# Fitting a minibinder to a viral head-to-tail stopper

How does a small protein grip a surface where greasy side chains lie among charged ones? Burying hydrocarbon pays, but burying an unpartnered charge costs. Our target, the head-to-tail stopper from an unclassified Caudoviricetes virus, poses this problem to a 64-residue minibinder. Every structure and binding outcome here comes from computation, not measurement.

Target sequence: MADDFTEAFEEWLTATVTVRTFLGPGPKGPRFTDPVSVGPTEDHPGVMVKDGNRLVRGSDTEERMSDASLVMPLVHAAHFEPESEVTLPDGRVRVVVSRSSDRVGLPLAHCRVVLS

Starting binder: SKKLEEIIEVYEEFMTAAKVMLGGGGEEEDPEQAKIKDPEDREKARTRLKSIFINKVKEILLSN

This is the structural model for those sequences.
């Protein structure tokens, strides 16, 4: 039955990011995988990069950064362990703060990754 | 009833897709790049999602 919502959703998943997946601490500091590109292929859609809202401005001296987040099909989720480094399409490097999944086993199952 | 349960699931699917695609805050932060959505794309996506929702509900209500 209905994959029409999934199809509409997946059309947004067009971005590619590069990820160095955190593997845990080690004797010489944090360990990471080699960089891997995560993006659209013939078999899977890619990632959607969402910029977060800015905080309401309260002072000119306060530094404000947009939070960023990613949305993706569950197949990509394993790359994004917390503390992994993600390079966005515009070249900015961010760190994974958290990862969560929704609708696992249902239509529109997806993973959301919050970046710092 | 089963029809009601099916409609509720379609609504949850609709709301999930709309939240991800539209409700996130495509607020303008930087004129340079990489905005999640421009207004025309958001309107097209919204129209498509509404059409999908309406058609799925119609199919449920008209089924025997």
């Amino acid at each position: 039955m209905a994959d029409d919502f999934t199809e509409a959703f997946e059309e947004w998943l067009t971005a590619t990011v590069t990820v160095r997946t955190f593997l845990g601490p080690g004797p010489k500091g944090p360990r990471f995988t080699d960089p891997v590109s995560v993006g659209p292929t013939e078999d899977h859609p890619g990632v959607m990069v969402k910029d977060g809202n800015r905080l309401v401005r309260g002072s000119d001296t306060e530094e404000r950064m947009s939070d960023a987040s990613l949305v993706m099909p569950l197949v990509h989720a394993a790359h994004f362990e917390p503390e992994s480094e993600v390079t966005l399409p515009d070249g900015r490097v961010r760190v994974v703060v958290s990862r969560s999944s929704d609708r696992v086993g249902l239509p529109l199952a997806h993973c959301r990754v919050v970046l710092s | 009833s089963k029809k009601l349960e099916e409609i509720i699931e379609v609504y949850e699917e609709f709301m999930t897709a709309a939240k991800v695609m539209l409700g996130g805050g495509g607020e303008e932060e930087d004129p340079e790049q990489a905005k999640i959505k421009d207004p025309e794309d958001r309107e097209k996506a919204r129209t498509r999602l509404k059409s999908i929702f309406i058609n799925k509900v119609k199919e449920i209500l008209l089924s025997n």

Initially, the binder's first helix lies against target F5, F9, V71 and L108 and forms salt bridges with target R103. A loop reaches target W12, and the second helix meets target F5, A8 and E11. Each variant alters the best design so far.

## E to Q at position 59

Q: How does E to Q at position 59 affect recognition of the target?

A: Predicted recognition suffers. Binder E59, in the second helix, only grazes target M1, which hardly explains why the variant cannot be placed reliably. We keep the starting design.

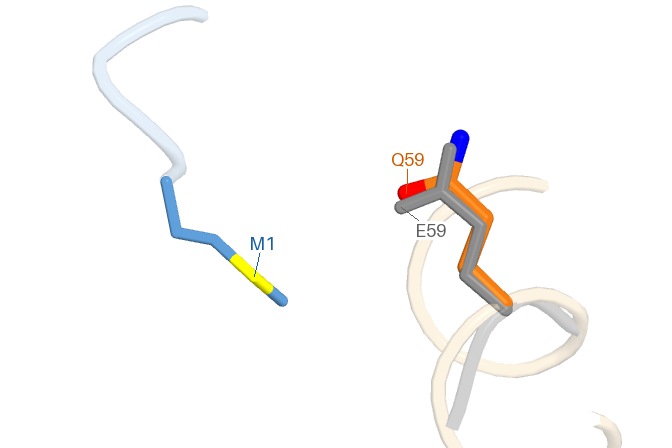
E to Q at position 59 overlaid on the earlier pose near target M1, with the old side chain gray, the new orange and target residues blue. Dashes in these pictures mark polar contacts in a single prediction; the text goes by what most predictions agree on, which may be fewer bonds.

## V to M at position 10

Q: Does V to M at position 10 undermine what the binder already does well?

A: Yes, modelled binding weakens. First-helix V10 rests on target F5, and the longer methionine yields no dependable pose, perhaps for lack of room. Valine stays.

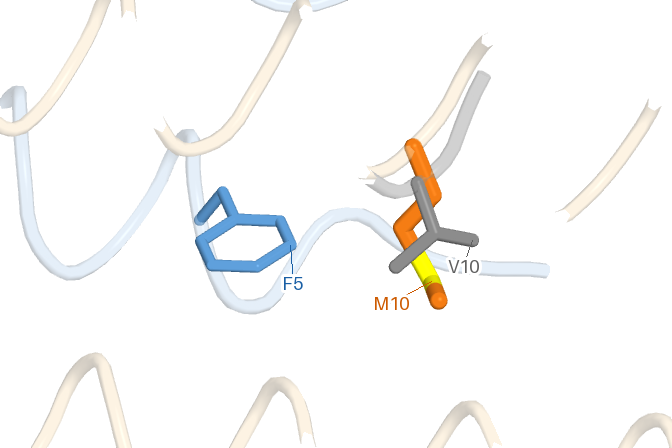
V to M at position 10 overlaid on the earlier pose, beside target F5.

## V to I at position 20

Q: Should V to I at position 20 be avoided?

A: No, it boosts predicted binding. The pose shifts: this first-helix residue keeps target F9 but trades V71 and a backbone hydrogen bond to K50 for target H110. The extra carbon may fill the space better. Isoleucine carries forward.

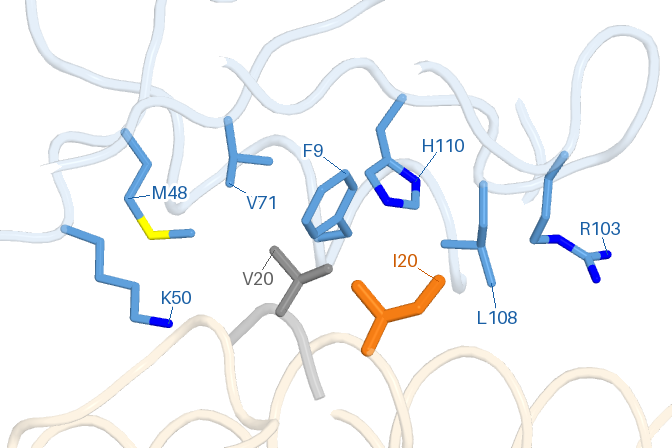
V to I at position 20 among target F9, K50, V71 and H110.

## E to Q at position 13, Q to K at position 33

Q: Are E to Q at position 13 and Q to K at position 33 an improvement?

A: Yes, a predicted improvement. First-helix E13 sits near the like-charged target D3; neutral glutamine plausibly relieves that repulsion, keeping target F5 and adding P107 and L108. In the loop, previously unengaged position 33 gains a backbone hydrogen bond to target K50. Either swap could be responsible, and both stay.

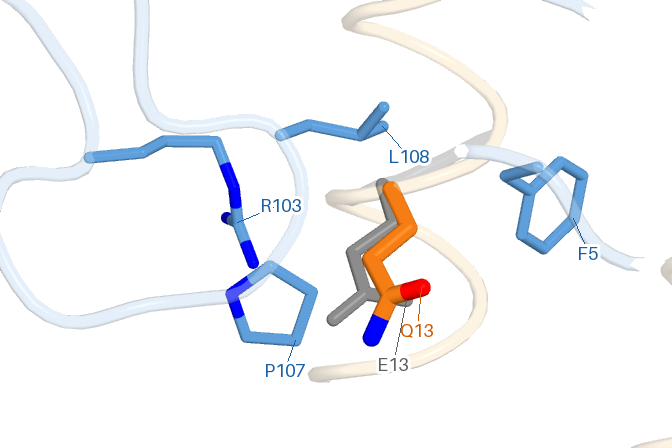
E to Q at position 13 near target F5, P107 and L108, with the old binder overlaid on the new pose.

## E to I at position 12

Q: Gain, loss or no change from E to I at position 12?

A: A large predicted loss. First-helix E12 merely brushes target R103, while isoleucine finds no lasting partner. We may be exposing hydrocarbon to water and losing a distant attraction, so glutamate stays.

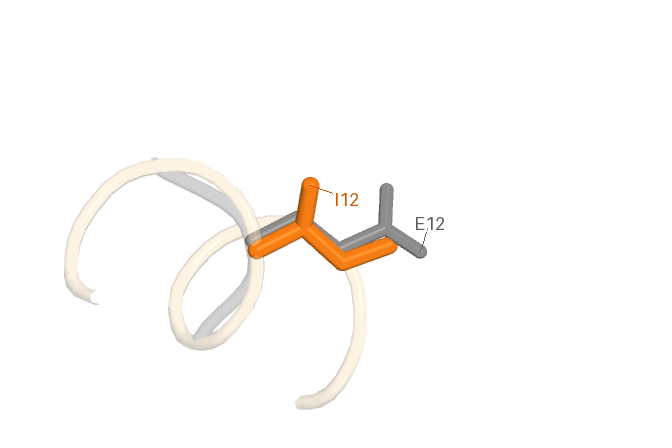
E to I at position 12, with the old binder overlaid on the new pose and no target residue close enough to draw.

## T to S at position 16, K to E at position 44

Q: What do T to S at position 16 and K to E at position 44 do for recognition?

A: It suffers badly in the prediction. First-helix T16 leans on target R103 and L108, which the smaller serine scarcely reaches. Second-helix position 44 newly meets target W12, but binder E9 loses its salt bridge to target R103. The blame cannot be divided, and neither swap stays.

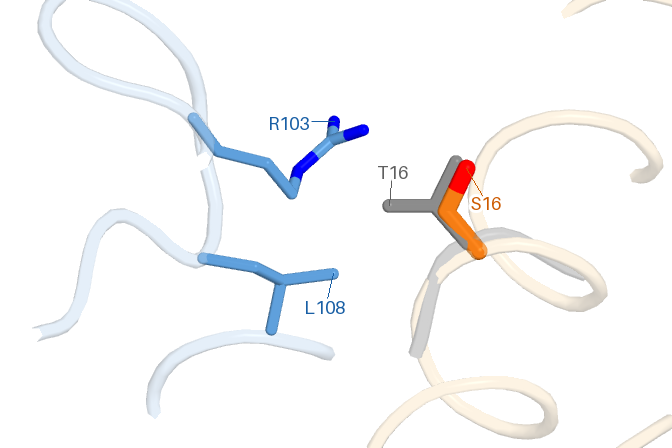
T to S at position 16 near target R103 and L108, with the old binder overlaid on the new pose.

## R to Y at position 48, L to V at position 49

Q: Do R to Y at position 48 and L to V at position 49 undermine the best design so far?

A: Yes, computed binding falls sharply, with no trustworthy pose. In the second helix, R48 pairs with target D3 and E11, and L49 covers target F5. Removing a charge while shortening a hydrophobic neighbour may loosen both holds. We discard the pair.

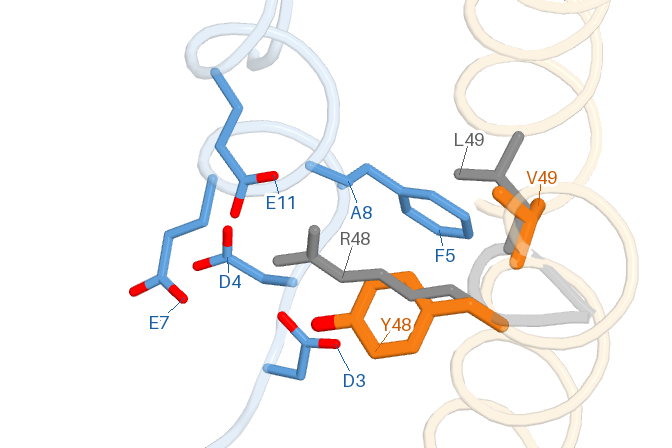
R to Y at position 48 and L to V at position 49 overlaid on the earlier pose, near target D3, F5 and E11.

## V to F at position 10, Q to Y at position 13

Q: Should we avoid V to F at position 10 with Q to Y at position 13?

A: Yes, predicted binding drops steeply. Both original side chains touch target F5, and two rings may overcrowd it. No convincing pose emerges, and neither swap stays.

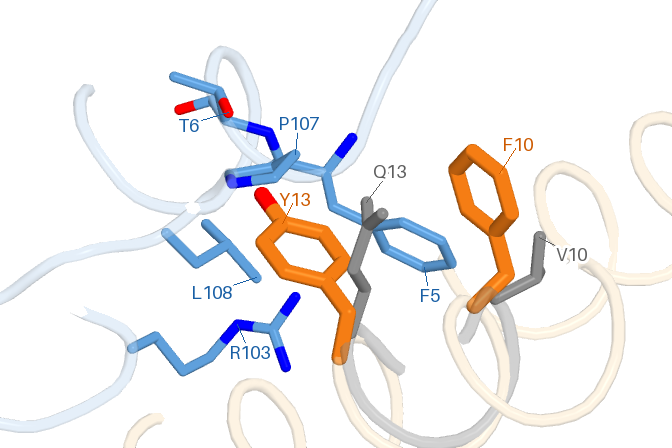
V to F at position 10 and Q to Y at position 13 overlaid on the earlier pose, near target F5, P107 and L108.

## I to L at position 36, R to K at position 48

Q: Do I to L at position 36 and R to K at position 48 improve the design?

A: No, they are a long step backward in the model. Loop position 36 still meets target W12, and lysine keeps target A8 and E11 but misses D3. Arginine's broader charged group may matter, though leucine could also contribute. Both are dropped.

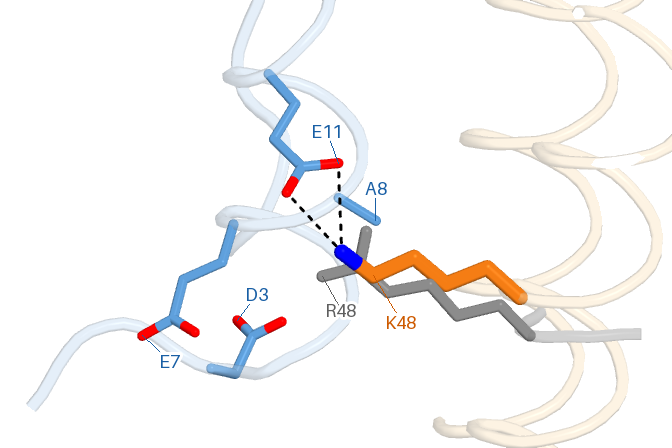
R to K at position 48 near target D3, A8 and E11.

## I to T at position 20, K to F at position 50

Q: Gain, loss or no change from I to T at position 20 with K to F at position 50?

A: A heavy predicted loss, without a reliable pose. Binder I20 nestles among target F9, M48, V71 and H110, probably a poor home for a hydroxyl. The second helix's K50 has no stable target contact, but its swap cannot be cleared. We keep neither.

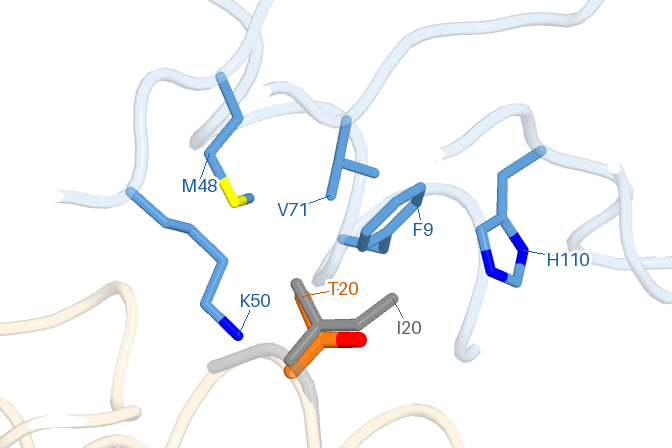
I to T at position 20 overlaid on the earlier pose, among target F9, M48, V71 and H110.

## K to Q at position 37

Q: How does recognition respond to K to Q at position 37?

A: It is predicted to suffer. Loop residue K37 skims target D51, while glutamine holds no steady contact. Even a loose charge attraction may help, so lysine stays.

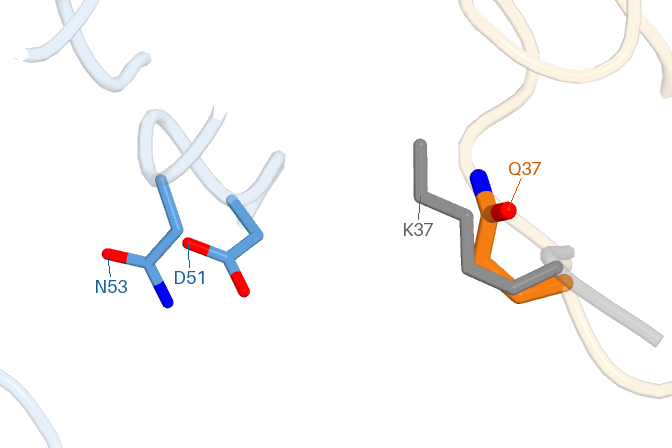
K to Q at position 37 near target D51 and N53.

## T to V at position 16, K to F at position 35

Q: Do T to V at position 16 and K to F at position 35 undermine the existing fit?

A: No, they are predicted to build on it. Valine keeps target R103 and L108, with a methyl replacing the hydroxyl. In the loop, K35 touches target M48 and K50 and hydrogen-bonds to the V49 backbone; phenylalanine gives up that bond but spreads over all three, plus target S69, L70 and V71. Burying more hydrocarbon probably helps, though neither swap is tested alone. Both carry forward.

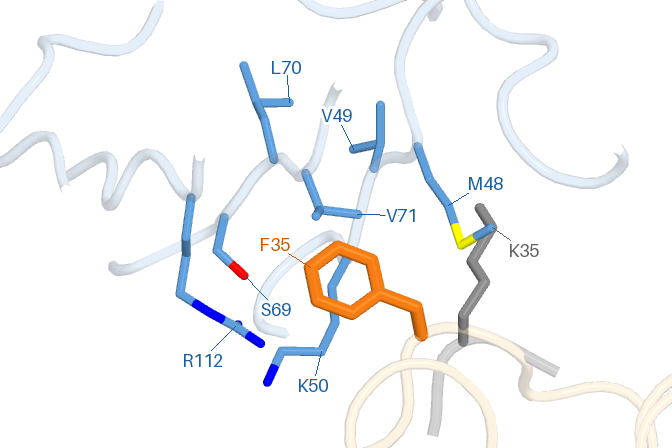
K to F at position 35 against target M48, V49, K50, S69, L70 and V71.

## V to F at position 10, A to K at position 45

Q: Should V to F at position 10 with A to K at position 45 be avoided?

A: Yes, modelled binding plunges. Phenylalanine adds target D4 to F5, and second-helix position 45 still touches target W12. Yet binder I20 loses target V71 and binder F35 loses target S69, suggesting that added bulk unsettles the fit. We drop both.

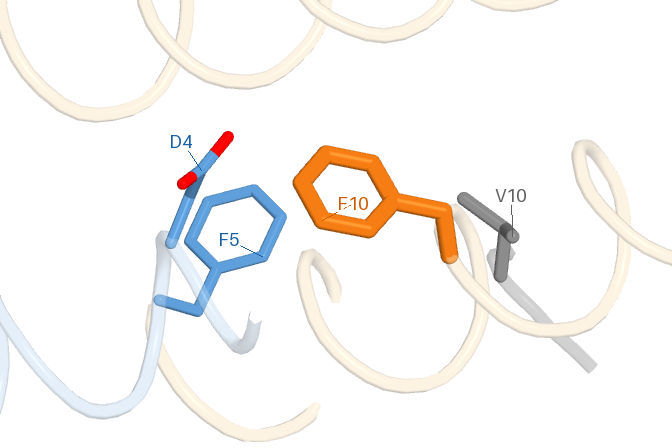
V to F at position 10 beside target D4 and F5.

## R to Y at position 48

Q: Is R to Y at position 48 an improvement by itself?

A: No, it is a predicted step backward. Tyrosine keeps target A8 but cannot form the salt bridge to target E11, which likely explains the loss. Arginine stays.

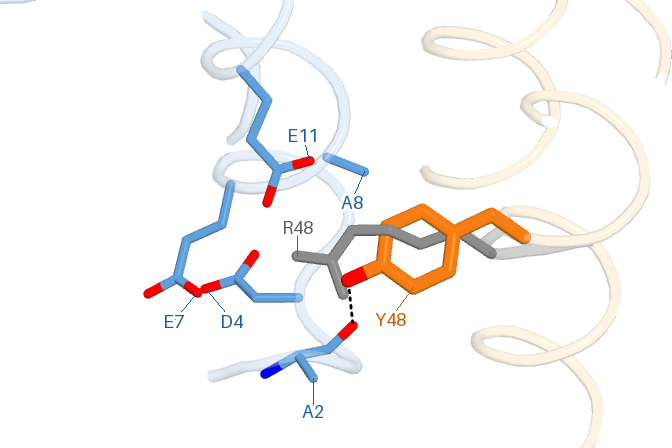
R to Y at position 48 near target A8 and E11.

## F to Y at position 14

Q: Gain, loss or no change from F to Y at position 14?

A: A predicted gain, and we keep it. Either ring lies against target F5 from the first helix, so the contacts do not explain the hydroxyl's benefit.

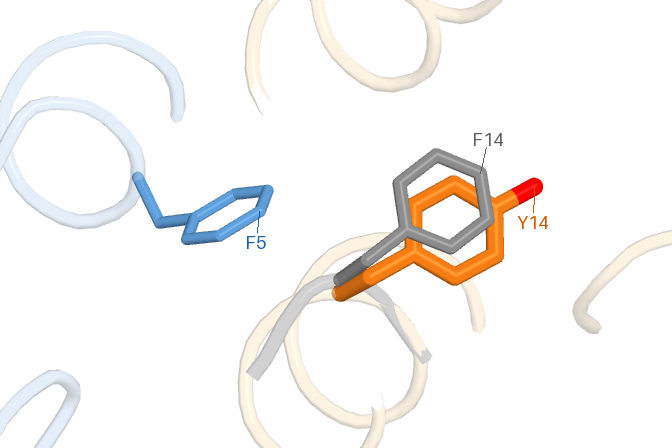
F to Y at position 14 beside target F5.

## K to Q at position 37

Q: With F35 now nearby in the binder's loop, what does K to Q at position 37 do for recognition?

A: Predicted recognition again suffers. Lysine only grazes target K50 and D51, whereas glutamine presses on both and hydrogen-bonds to the D51 backbone. The charge seems worth more than these closer contacts, so lysine stays.

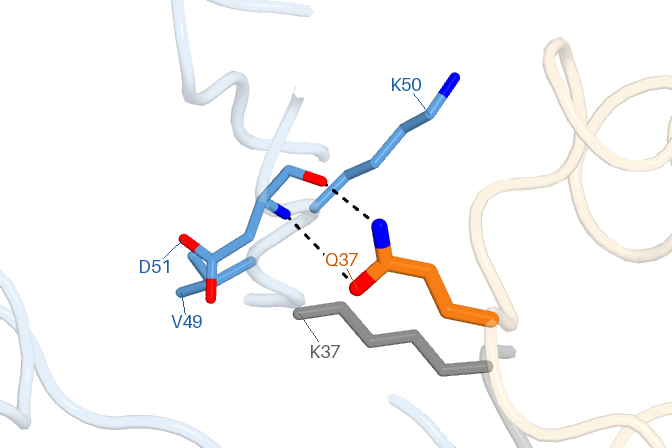
K to Q at position 37 near target V49, K50 and D51.

## V to H at position 16

Q: Does V to H at position 16 undermine the best design so far?

A: Yes, severely, by prediction. Histidine gains a hydrogen bond to target R103 but loses valine's contact with target L108, and binder I20 slips off target V71. This spot appears to suit a compact, branched side chain. Valine stays.

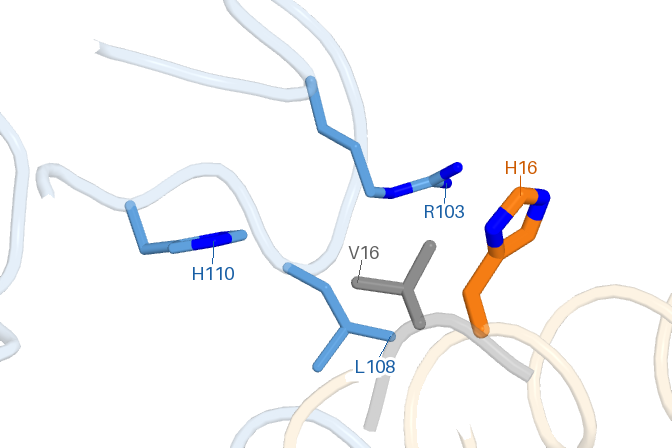
V to H at position 16 near target R103, L108 and H110.

## The resulting design

The best design overall carries Q13, Y14, V16, I20, K33 and F35. It is predicted to bind far better than the start, with a confidently modelled interface.

Final binder: SKKLEEIIEVYEQYMVAAKIMLGGGGEEEDPEKAFIKDPEDREKARTRLKSIFINKVKEILLSN

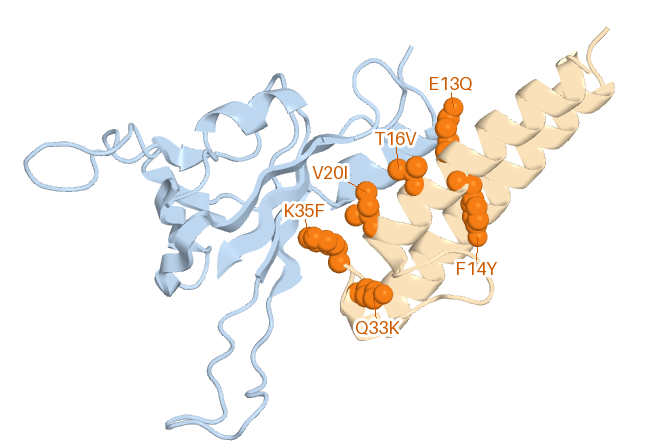
The final complex, with the target pale blue, the binder pale orange and the changed side chains as orange spheres.

## What this target wants

The predictions favor surrounding target F5 with binder V10, Q13, Y14, L49, I52 and K56, keeping position 10 small and position 13 neutral and modest in size. They favor branched hydrocarbon at binder position 16, against target L108, and at position 20, against target F9 and V71. The loop supplies an aromatic ring at position 35 for the target's strands and I36 for target W12.

Around this core, the predictions favor retaining charges: binder R48 for target E11, binder K37 near target D51, and binder E9 and E12 toward target R103. They argue against hydrocarbon with no partner, extra bulk at position 10, and trading a snug fit or a useful charge for a hydrogen bond.